The target is a cupin domain-containing protein from Chryseobacterium.

Target sequence: MGKSYLAPLTSNKDVNVPLSNVTFEPGCRNNWHSHTGGQLLIVVGGEGLYQERGKPVRRLKPGDIVEIAPNVEHWHGATADNWFSHLATNGNPQTNQNIWLEAVSDEEFAEANKK

Starting minibinder sequence: RRDEDLYRAAFTLFTPRGTVNLAFEVDKRTGSFVAYVFGDDPDSVARASARIRREADGPYIDSTVEFKNGSVVTRSARVEEIRNQ

Predicted complex (target, then binder):
């Protein structure tokens, strides 16, 4: 859903904490999904949206940390009007599986953008 | 242009005044690029550029960021195919 940008930041497997910088253009968001190992997001730029299935949307700003528990269905991305950039690392990185679900519709996304 | 024709890379620079975020789109064939600059202090950037560097383990994007105060910062990232959209 829109253009996203990825920079892997780490390559040393002995450290076993893979870290990436992920950036979303305005209006870009990923599908609903889950991580069997969970995930940490560390916001480093712009303004983002985060929502777990069945819960209200959370707006994100630089300095925010999102702890995403294993198997929790969620999505995140940029707001309609702003870029969004975060760091990410998954829990249990050697065994983690990402399970991708349905897209976030334009109607859902418009509702999520309401303040 | 289409996603299959581009490399995309993003960098975050930490400065004393906050972050400067960059996103690059680089044409795989021609090397022409577009840069987007945002974050806490995007106006501090005078120029940003990117080029493709090809190594045995794959392609990299090398970026150069020149700040209005004259500082120059270089960053590199290996580019990979996007798996999740």
């Amino acid at each position: 859903m829109g253009k996203s940008y990825l920079a892997p930041l780490t390559s040393n497997k002995d450290v076993n904490v893979p870290l990436s910088n992920v950036t979303f253009e305005p209006g870009c968001r990923n599908n609903w999904h889950s991580h069997t190992g969970g995930q940490l997001l560390i916001v480093v730029g712009g303004e983002g949206l985060y929502q777990e299935r069945g819960k209200p949307v959370r707006r994100l700003k630089p300095g925010d940390i999102v702890e995403i528990a294993p198997n929790v269905e969620h999505w995140h991305g940029a707001t309609a009007d702003n870029w969004f950039s975060h760091l990410a690392t998954n829990g249990n990185p050697q065994t983690n599986q990402n399970i991708w679900l349905e897209a976030v519709s334009d109607e859902e996304f418009a509702e999520a953008n309401k303040k | 242009r289409r996603d299959e024709d581009l490399y995309r890379a993003a960098f975050t620079l930490f400065t004393p005044r906050g972050t400067v975020n960059l996103a690059f789109e680089v044409d795989k064939r021609t090397g022409s690029f577009v840069a987007y600059v945002f974050g806490d202090d995007p106006d501090s950037v005078a120029r940003a550029s990117a080029r493709i560097r090809r190594e045995a383990d794959g392609p990299y994007i090398d970026s150069t960021v020149e700040f209005k105060n004259g500082s120059v910062v270089t960053r590199s990232a290996r580019v990979e195919e996007i798996r999740n959209q």

All structures and binding effects described here are predicted by computation, and none has been measured in a laboratory.

## Trial 1: E25R

The binder's Glu25 forms a salt bridge with the target's Lys3, and both hydrogen-bonds to and rests against its Tyr5. What does reversing the charge with E25R do?

Result: The substitution is predicted to be helpful, and the variant becomes the running best. Arg25 only grazes the target's Tyr5 and Glu25, but the binder's Arg8 gains a salt bridge to that glutamate and its Asp3 meets the target's Lys3. Removing an acid near the target's Glu25 may relieve repulsion.

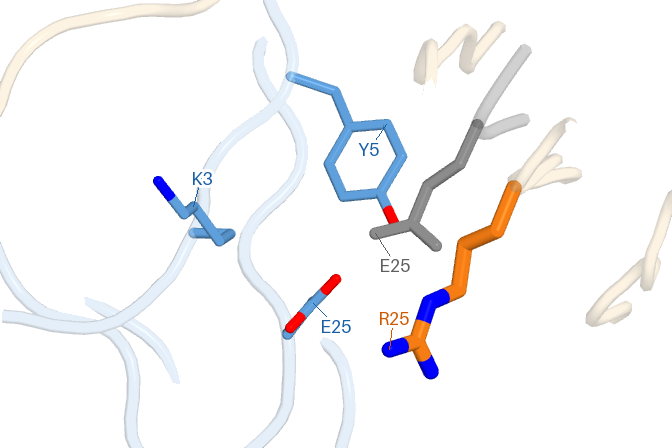
E25R beside the target's Lys3, Tyr5 and Glu25, with the old side chain gray, the new one orange and target residues blue. Dashes in these pictures mark polar contacts in a single prediction; the text follows the consensus of the predictions, so the two can differ.

## Trial 2: A10I

Ala10, on the binder's first strand, sits against the target's Tyr5 and Thr23. How does the larger side chain of A10I fare?

Result: The prediction is harmful, with no reliable bound arrangement. A bulky, branched residue probably crowds this spot.

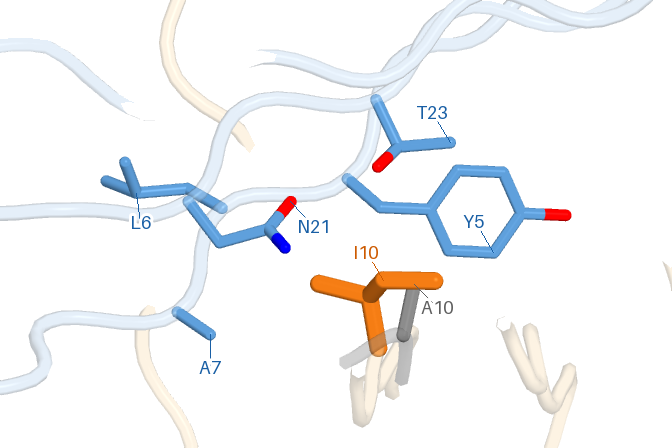
A10I with the target's Tyr5, Leu6, Asn21 and Thr23.

## Trial 3: R25E and Y36R

The binder's Arg25 brushes the target's Tyr5 and Glu25, while its Tyr36 lies against the target's Trp83. What follows from R25E with Y36R?

Result: Together they are predicted to be harmful, and the binder's placement becomes uncertain. Restoring the acid or losing an aromatic partner for Trp83 could be responsible.

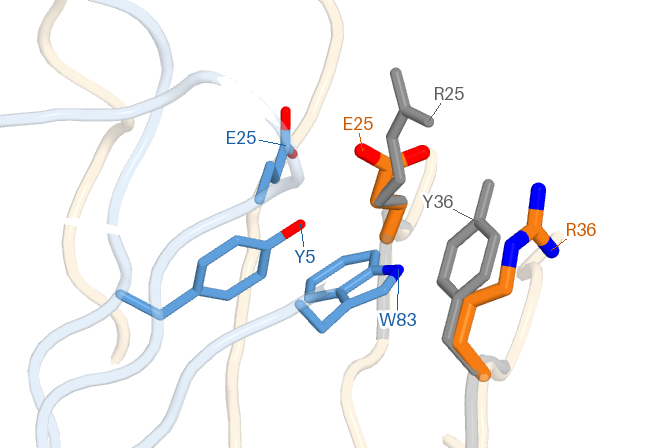
R25E and Y36R laid onto the earlier pose, near the target's Tyr5, Glu25 and Trp83.

## Trial 4: R8K and F38H

The binder's Arg8 touches the target's Lys3 and Tyr5 and pairs with its Glu25. On the third strand, the binder's Phe38 covers the target's Thr23, Gly45, Gly46, Trp83 and Ser85. Can R8K and F38H fill these roles?

Result: This pair is predicted to be very harmful, leaving no dependable pose. Histidine's smaller, more polar ring may cover the patch poorly, though the lysine could also contribute.

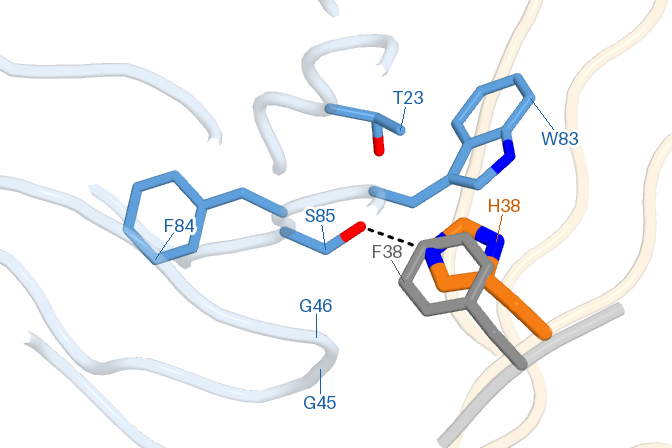
F38H among the target's Thr23, Gly45, Gly46, Trp83 and Ser85.

## Trial 5: A10G, E81D and Q85W

The binder's Ala10 contacts the target's Tyr5 and Thr23. In the binder's tail, Glu81 forms a salt bridge with the target's Lys3, and Gln85 leans on its Trp100. What do A10G, E81D and Q85W do together?

Result: The combination is predicted to be helpful and joins Arg25 in the running best. The new residues make little contact: Gly10 skims the target's Tyr5, Ala7, Asn21 and Thr23, Asp81 has no steady partner, and Trp85 brushes its Ser4. The binder's Phe11 and Ala77 now reach the target's Ala7, although Arg8 loses its salt bridge. The strands may sit closer, but no single substitution can be credited.

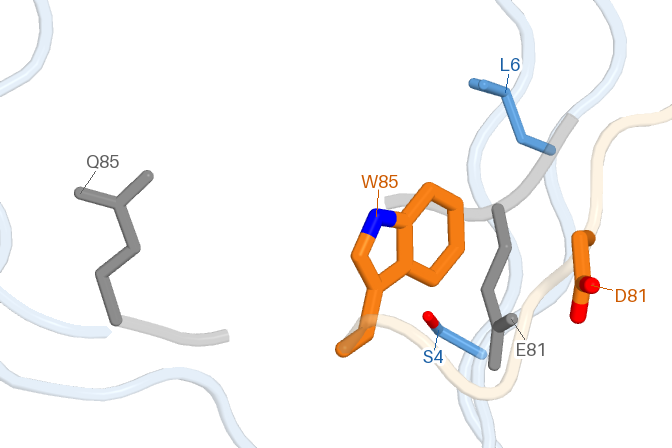
Q85W and E81D near the target's Ser4 and Leu6, with the old binder laid onto the new pose.

## Trial 6: G10S and R25G

The binder's Gly10 makes only glancing contacts, while its Arg25 now hydrogen-bonds to the target's Tyr5 and forms a salt bridge with its Glu25. What comes of G10S with R25G?

Result: These are predicted to be helpful, and both are carried forward. Ser10 nestles against the target's Tyr5, Leu6, Asn21 and Val22, hydrogen-bonding to Asn21 and Thr23. Gly25 hardly reaches Tyr5, and the binder's Thr12 loses a backbone hydrogen bond. A small hydroxyl plausibly suits the tight, partly polar site at position 10, though its effect is not isolated.

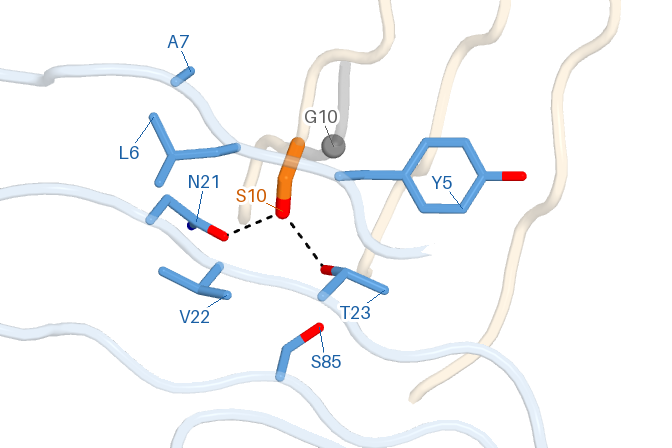
G10S with the target's Tyr5, Leu6, Asn21, Val22 and Thr23.

## Trial 7: S63A and W85Q

The binder's Ser63 has no lasting target contact, and its Trp85 now rests on the target's Leu6. Do S63A and W85Q matter?

Result: They are predicted to be harmless, with about the same outcome, so the running best is unchanged. Ala63 stays off the interface. Gln85 keeps the Leu6 contact and adds a backbone hydrogen bond with the target's Asn30, suggesting that tryptophan is not essential in this design.

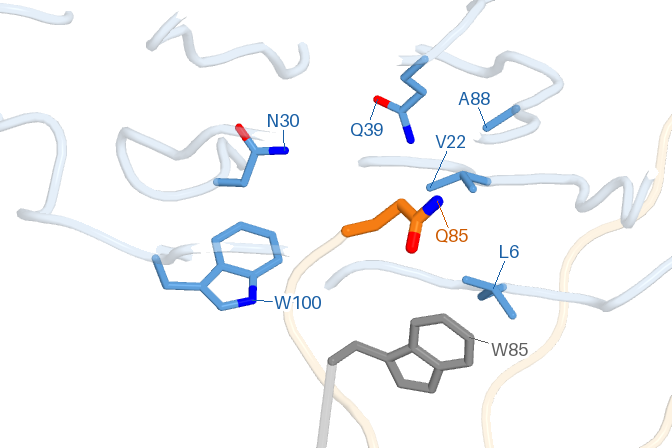
W85Q near the target's Leu6 and Asn30, with the old binder laid onto the new pose.

## Trial 8: G25E

The binder's Gly25 only skims the target's Tyr5. What happens when G25E restores the starting residue?

Result: This single substitution is predicted to be very harmful, and no trustworthy pose emerges. Arginine and glycine have both appeared in improved designs, so charge is a likelier cause than size. Repulsion from the target's Glu25 would fit, despite the salt bridge to Lys3 in the starting design.

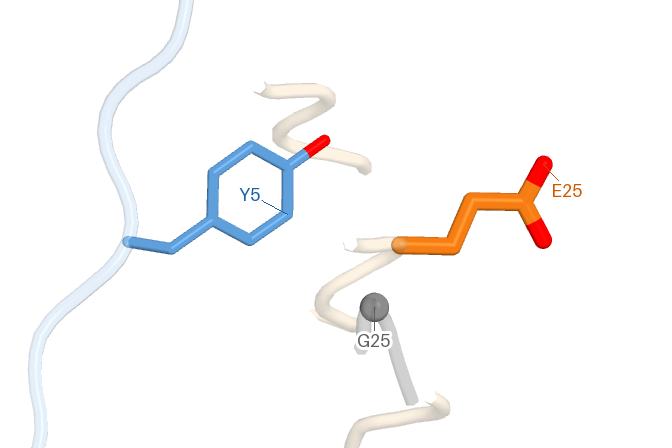
G25E laid onto the earlier pose, beside the target's Tyr5.

## Trial 9: F11L and R78K

The binder's Phe11 touches the target's Ala7, and its Arg78 grazes the target's Pro8. How do F11L and R78K affect the design?

Result: The pair is predicted to be helpful and enters the running best. Leu11 merely brushes the target's Asn21, and Lys78 still grazes Pro8. The gains lie along the binder's first strand: Ser10 forms a backbone-to-backbone hydrogen bond with the target's Leu6, Thr12 regains its backbone bond with Asn21, and Phe14 meets Val44. The smaller side chains may let this strand settle against the target.

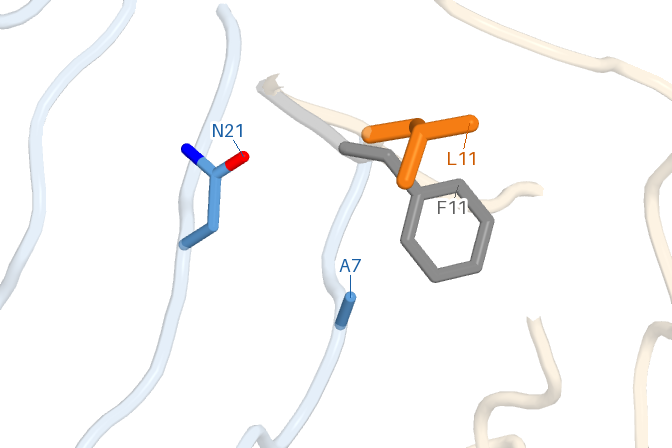
F11L beside the target's Ala7 and Asn21.

## Trial 10: S10T, F24Y and Y36L

The binder's Ser10 hydrogen-bonds to the target's Leu6, Asn21 and Thr23, its Phe24 skims Tyr5, and its Tyr36 contacts Trp83. What is the effect of S10T, F24Y and Y36L?

Result: The set is predicted to be very harmful. Tyr24 and Leu36 keep their predecessors' partners, but Thr10 loses the bonds to Leu6 and Asn21. The binder's own Asn21 also loses its bond to the target's Val44 backbone. Branching at position 10 may pry the strands apart, echoing isoleucine, though the other substitutions could share the blame.

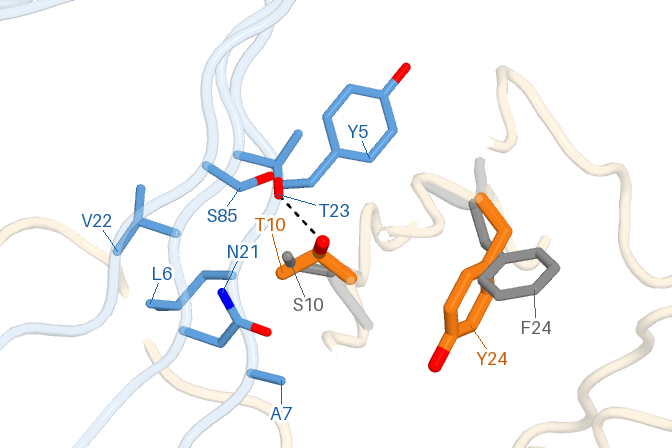
S10T and F24Y with the target's Tyr5, Leu6, Asn21 and Thr23.

## Trial 11: T12R and E80P

The binder's Thr12 hydrogen-bonds with the target's Asn21 and touches Val44, while its Glu80 lies against the target's Pro8. How does the design respond to T12R and E80P?

Result: The predicted effect is very harmful, with no clear binding pose. Arginine may be too long for threonine's place, and proline may constrain the tail.

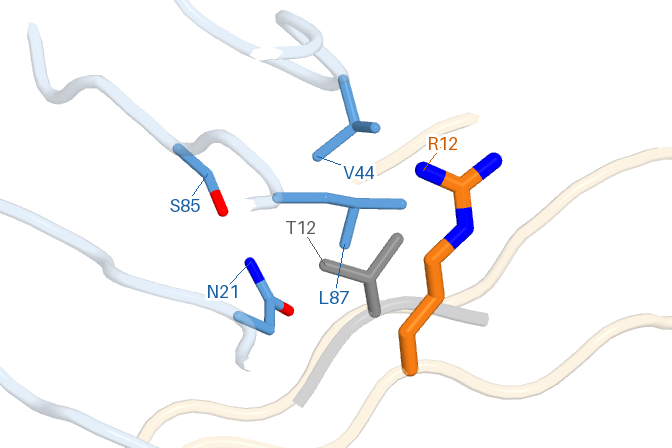
T12R near the target's Asn21, Val44, Ser85 and Leu87.

## Trial 12: F38Y, E80Y and I82A

The binder's Phe38 covers the target's Thr23, Gly45, Trp83 and Ser85. Its Glu80 and Ile82 touch the target's Pro8 and Val22, respectively. What do F38Y, E80Y and I82A bring?

Result: Together they are predicted to be very harmful. Tyr38 hydrogen-bonds to the target's Ser85 but leaves Thr23, Tyr80 adds contact with Leu6, and Ala82 shifts to Ser4 and Tyr5. Meanwhile, the binder's Ser10 loses its backbone bond to Leu6, and its Phe14 and Asn21 release Val44. The new contacts appear to come at the expense of strand alignment.

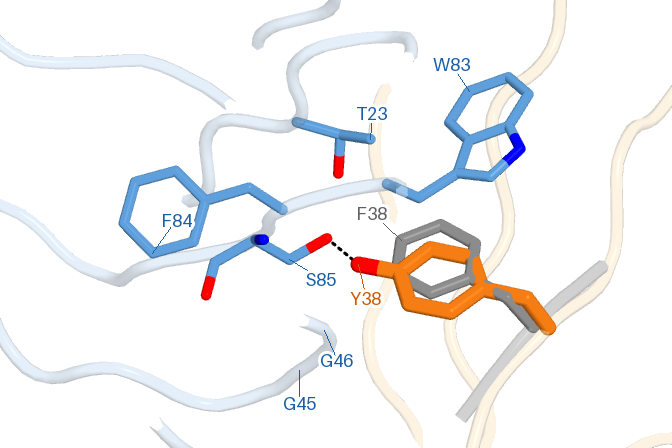
F38Y among the target's Thr23, Gly45, Trp83 and Ser85.

## Trial 13: D3A, Y36F and F38A

The binder's Asp3 forms a salt bridge with the target's Lys3, and its Tyr36 and Phe38 both meet the target's Trp83. Where do D3A, Y36F and F38A lead?

Result: They are predicted to be very harmful, and the pose cannot be resolved. Removing the Phe38 ring is a natural suspect, but a salt bridge and a hydroxyl disappear too.

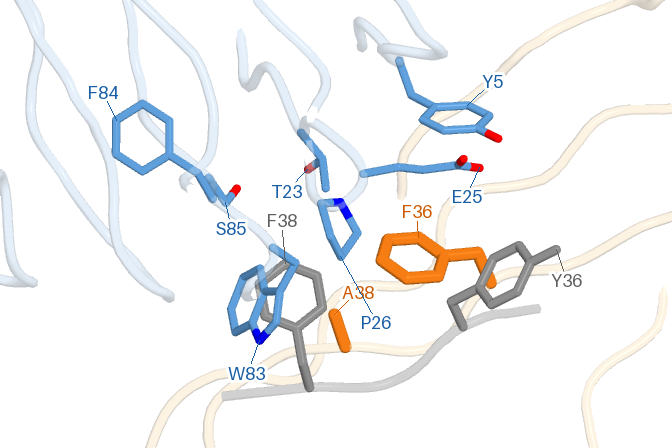
F38A and Y36F near the target's Thr23, Trp83 and Ser85.

## Trial 14: D3Y, N21W and W85I

The binder's Asp3 pairs with the target's Lys3, and its Asn21 bonds to the target's Val44 backbone. Its Trp85 now spans the target's Leu6, Pro18, Leu19 and Ser20, with a backbone bond to Gln39. What about D3Y, N21W and W85I?

Result: This combination is predicted to be very harmful, yielding no convincing pose. Tryptophan may not fit where asparagine bonded, and the lost salt bridge or smaller terminal residue may add to the cost.

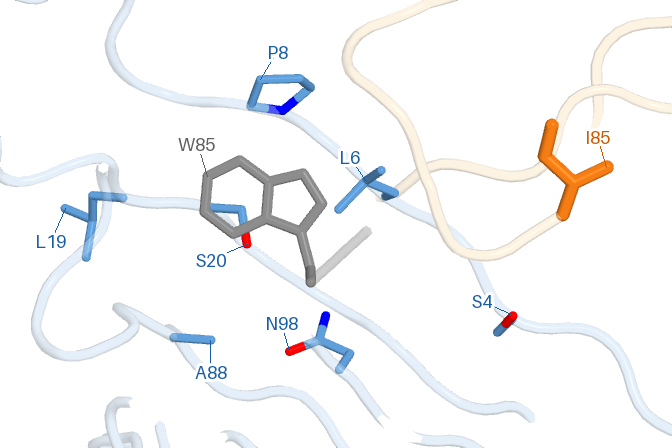
W85I laid onto the earlier pose, near the target's Leu6, Leu19 and Ser20.

## Trial 15: A23G and Y36F

The binder's Ala23 touches the target's Tyr5 and Trp83, and its Tyr36 also meets Trp83. How much do A23G and Y36F change?

Result: These small trims are predicted to be very harmful, and the binder finds no reliable placement. Glycine removes a methyl from between aromatic rings and may loosen the strand. Tyr36's hydroxyl could matter too, although its contacts do not show why.

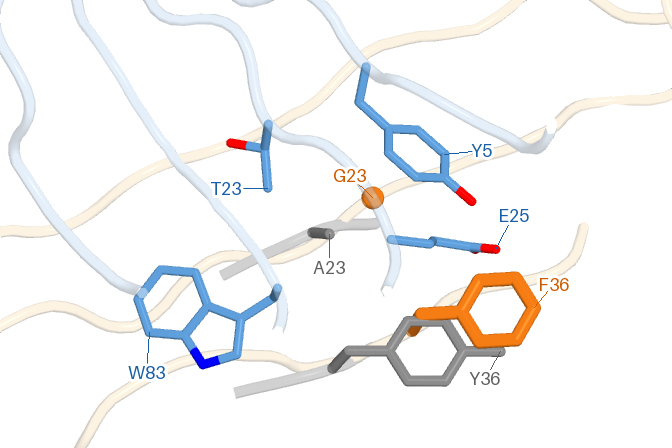
A23G and Y36F with the target's Tyr5, Thr23, Glu25 and Trp83.

## Trial 16: F24L and R83S

The binder's Phe24 grazes the target's Tyr5. Its Arg83 lies against the target's Trp100 and makes backbone hydrogen bonds with Asn98 and Trp100. What follows from F24L and R83S?

Result: The pair is predicted to be very harmful. Leu24 still grazes Tyr5, but Ser83 has no steady partner, and the binder's Trp85 loses the target's Pro18, Leu19 and Gln39. Arg83 may anchor the tail, although Leu24 could also disturb the binder's fold.

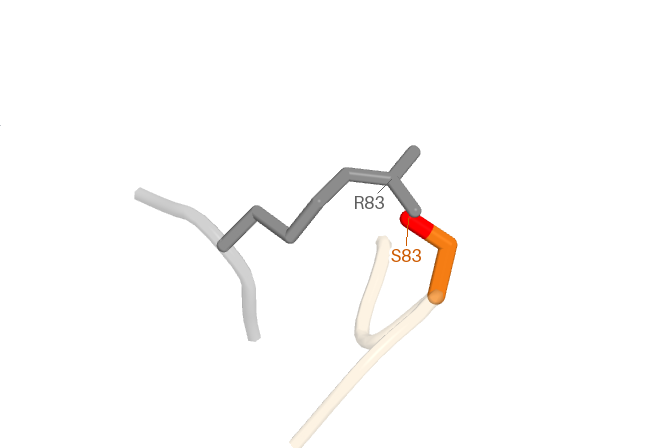
R83S with the old binder laid onto the new pose, and no target residue close enough to draw.

## What this target wants

The overall best design comes from trial 9 and carries A10S, F11L, E25G, R78K, E81D and Q85W. It is predicted to be far better than the start, with a confidently modelled interface.

Final sequence: RRDEDLYRASLTLFTPRGTVNLAFGVDKRTGSFVAYVFGDDPDSVARASARIRREADGPYIDSTVEFKNGSVVTRSAKVEDIRNW

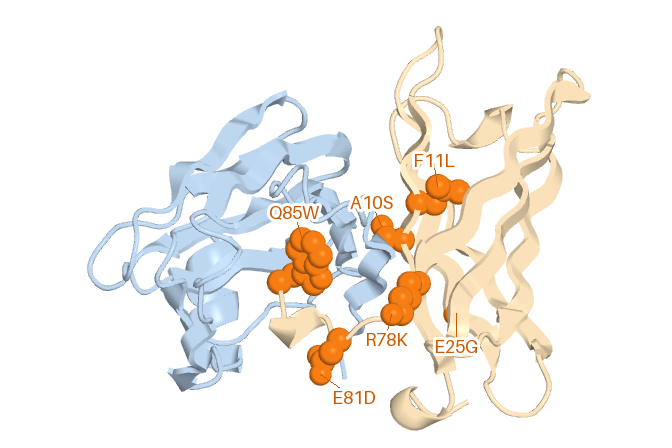
The final complex, with the target pale blue, the binder pale orange and side chains that differ from the start as orange spheres.

The predictions favor a closely seated first strand, with small, polar Ser10 bonding to the target's Leu6, Asn21 and Thr23. The binder's Thr12 supplies further bonds to that asparagine, while its Phe14 and Asn21 hold the target's Val44.

Around the target's Tyr5 and Trp83, they favor the binder's compact Ala23 and aromatic Tyr36 and Phe38. Near the target's Lys3, the best design keeps Asp3 and Arg8. In its tail, Arg83 meets the target's Trp100, while position 85 seems more tolerant. Most of these preferences rest on combined substitutions and remain tentative.

The clearest things to avoid, each predicted to be harmful on its own, are bulky isoleucine at binder position 10 and glutamate at binder position 25.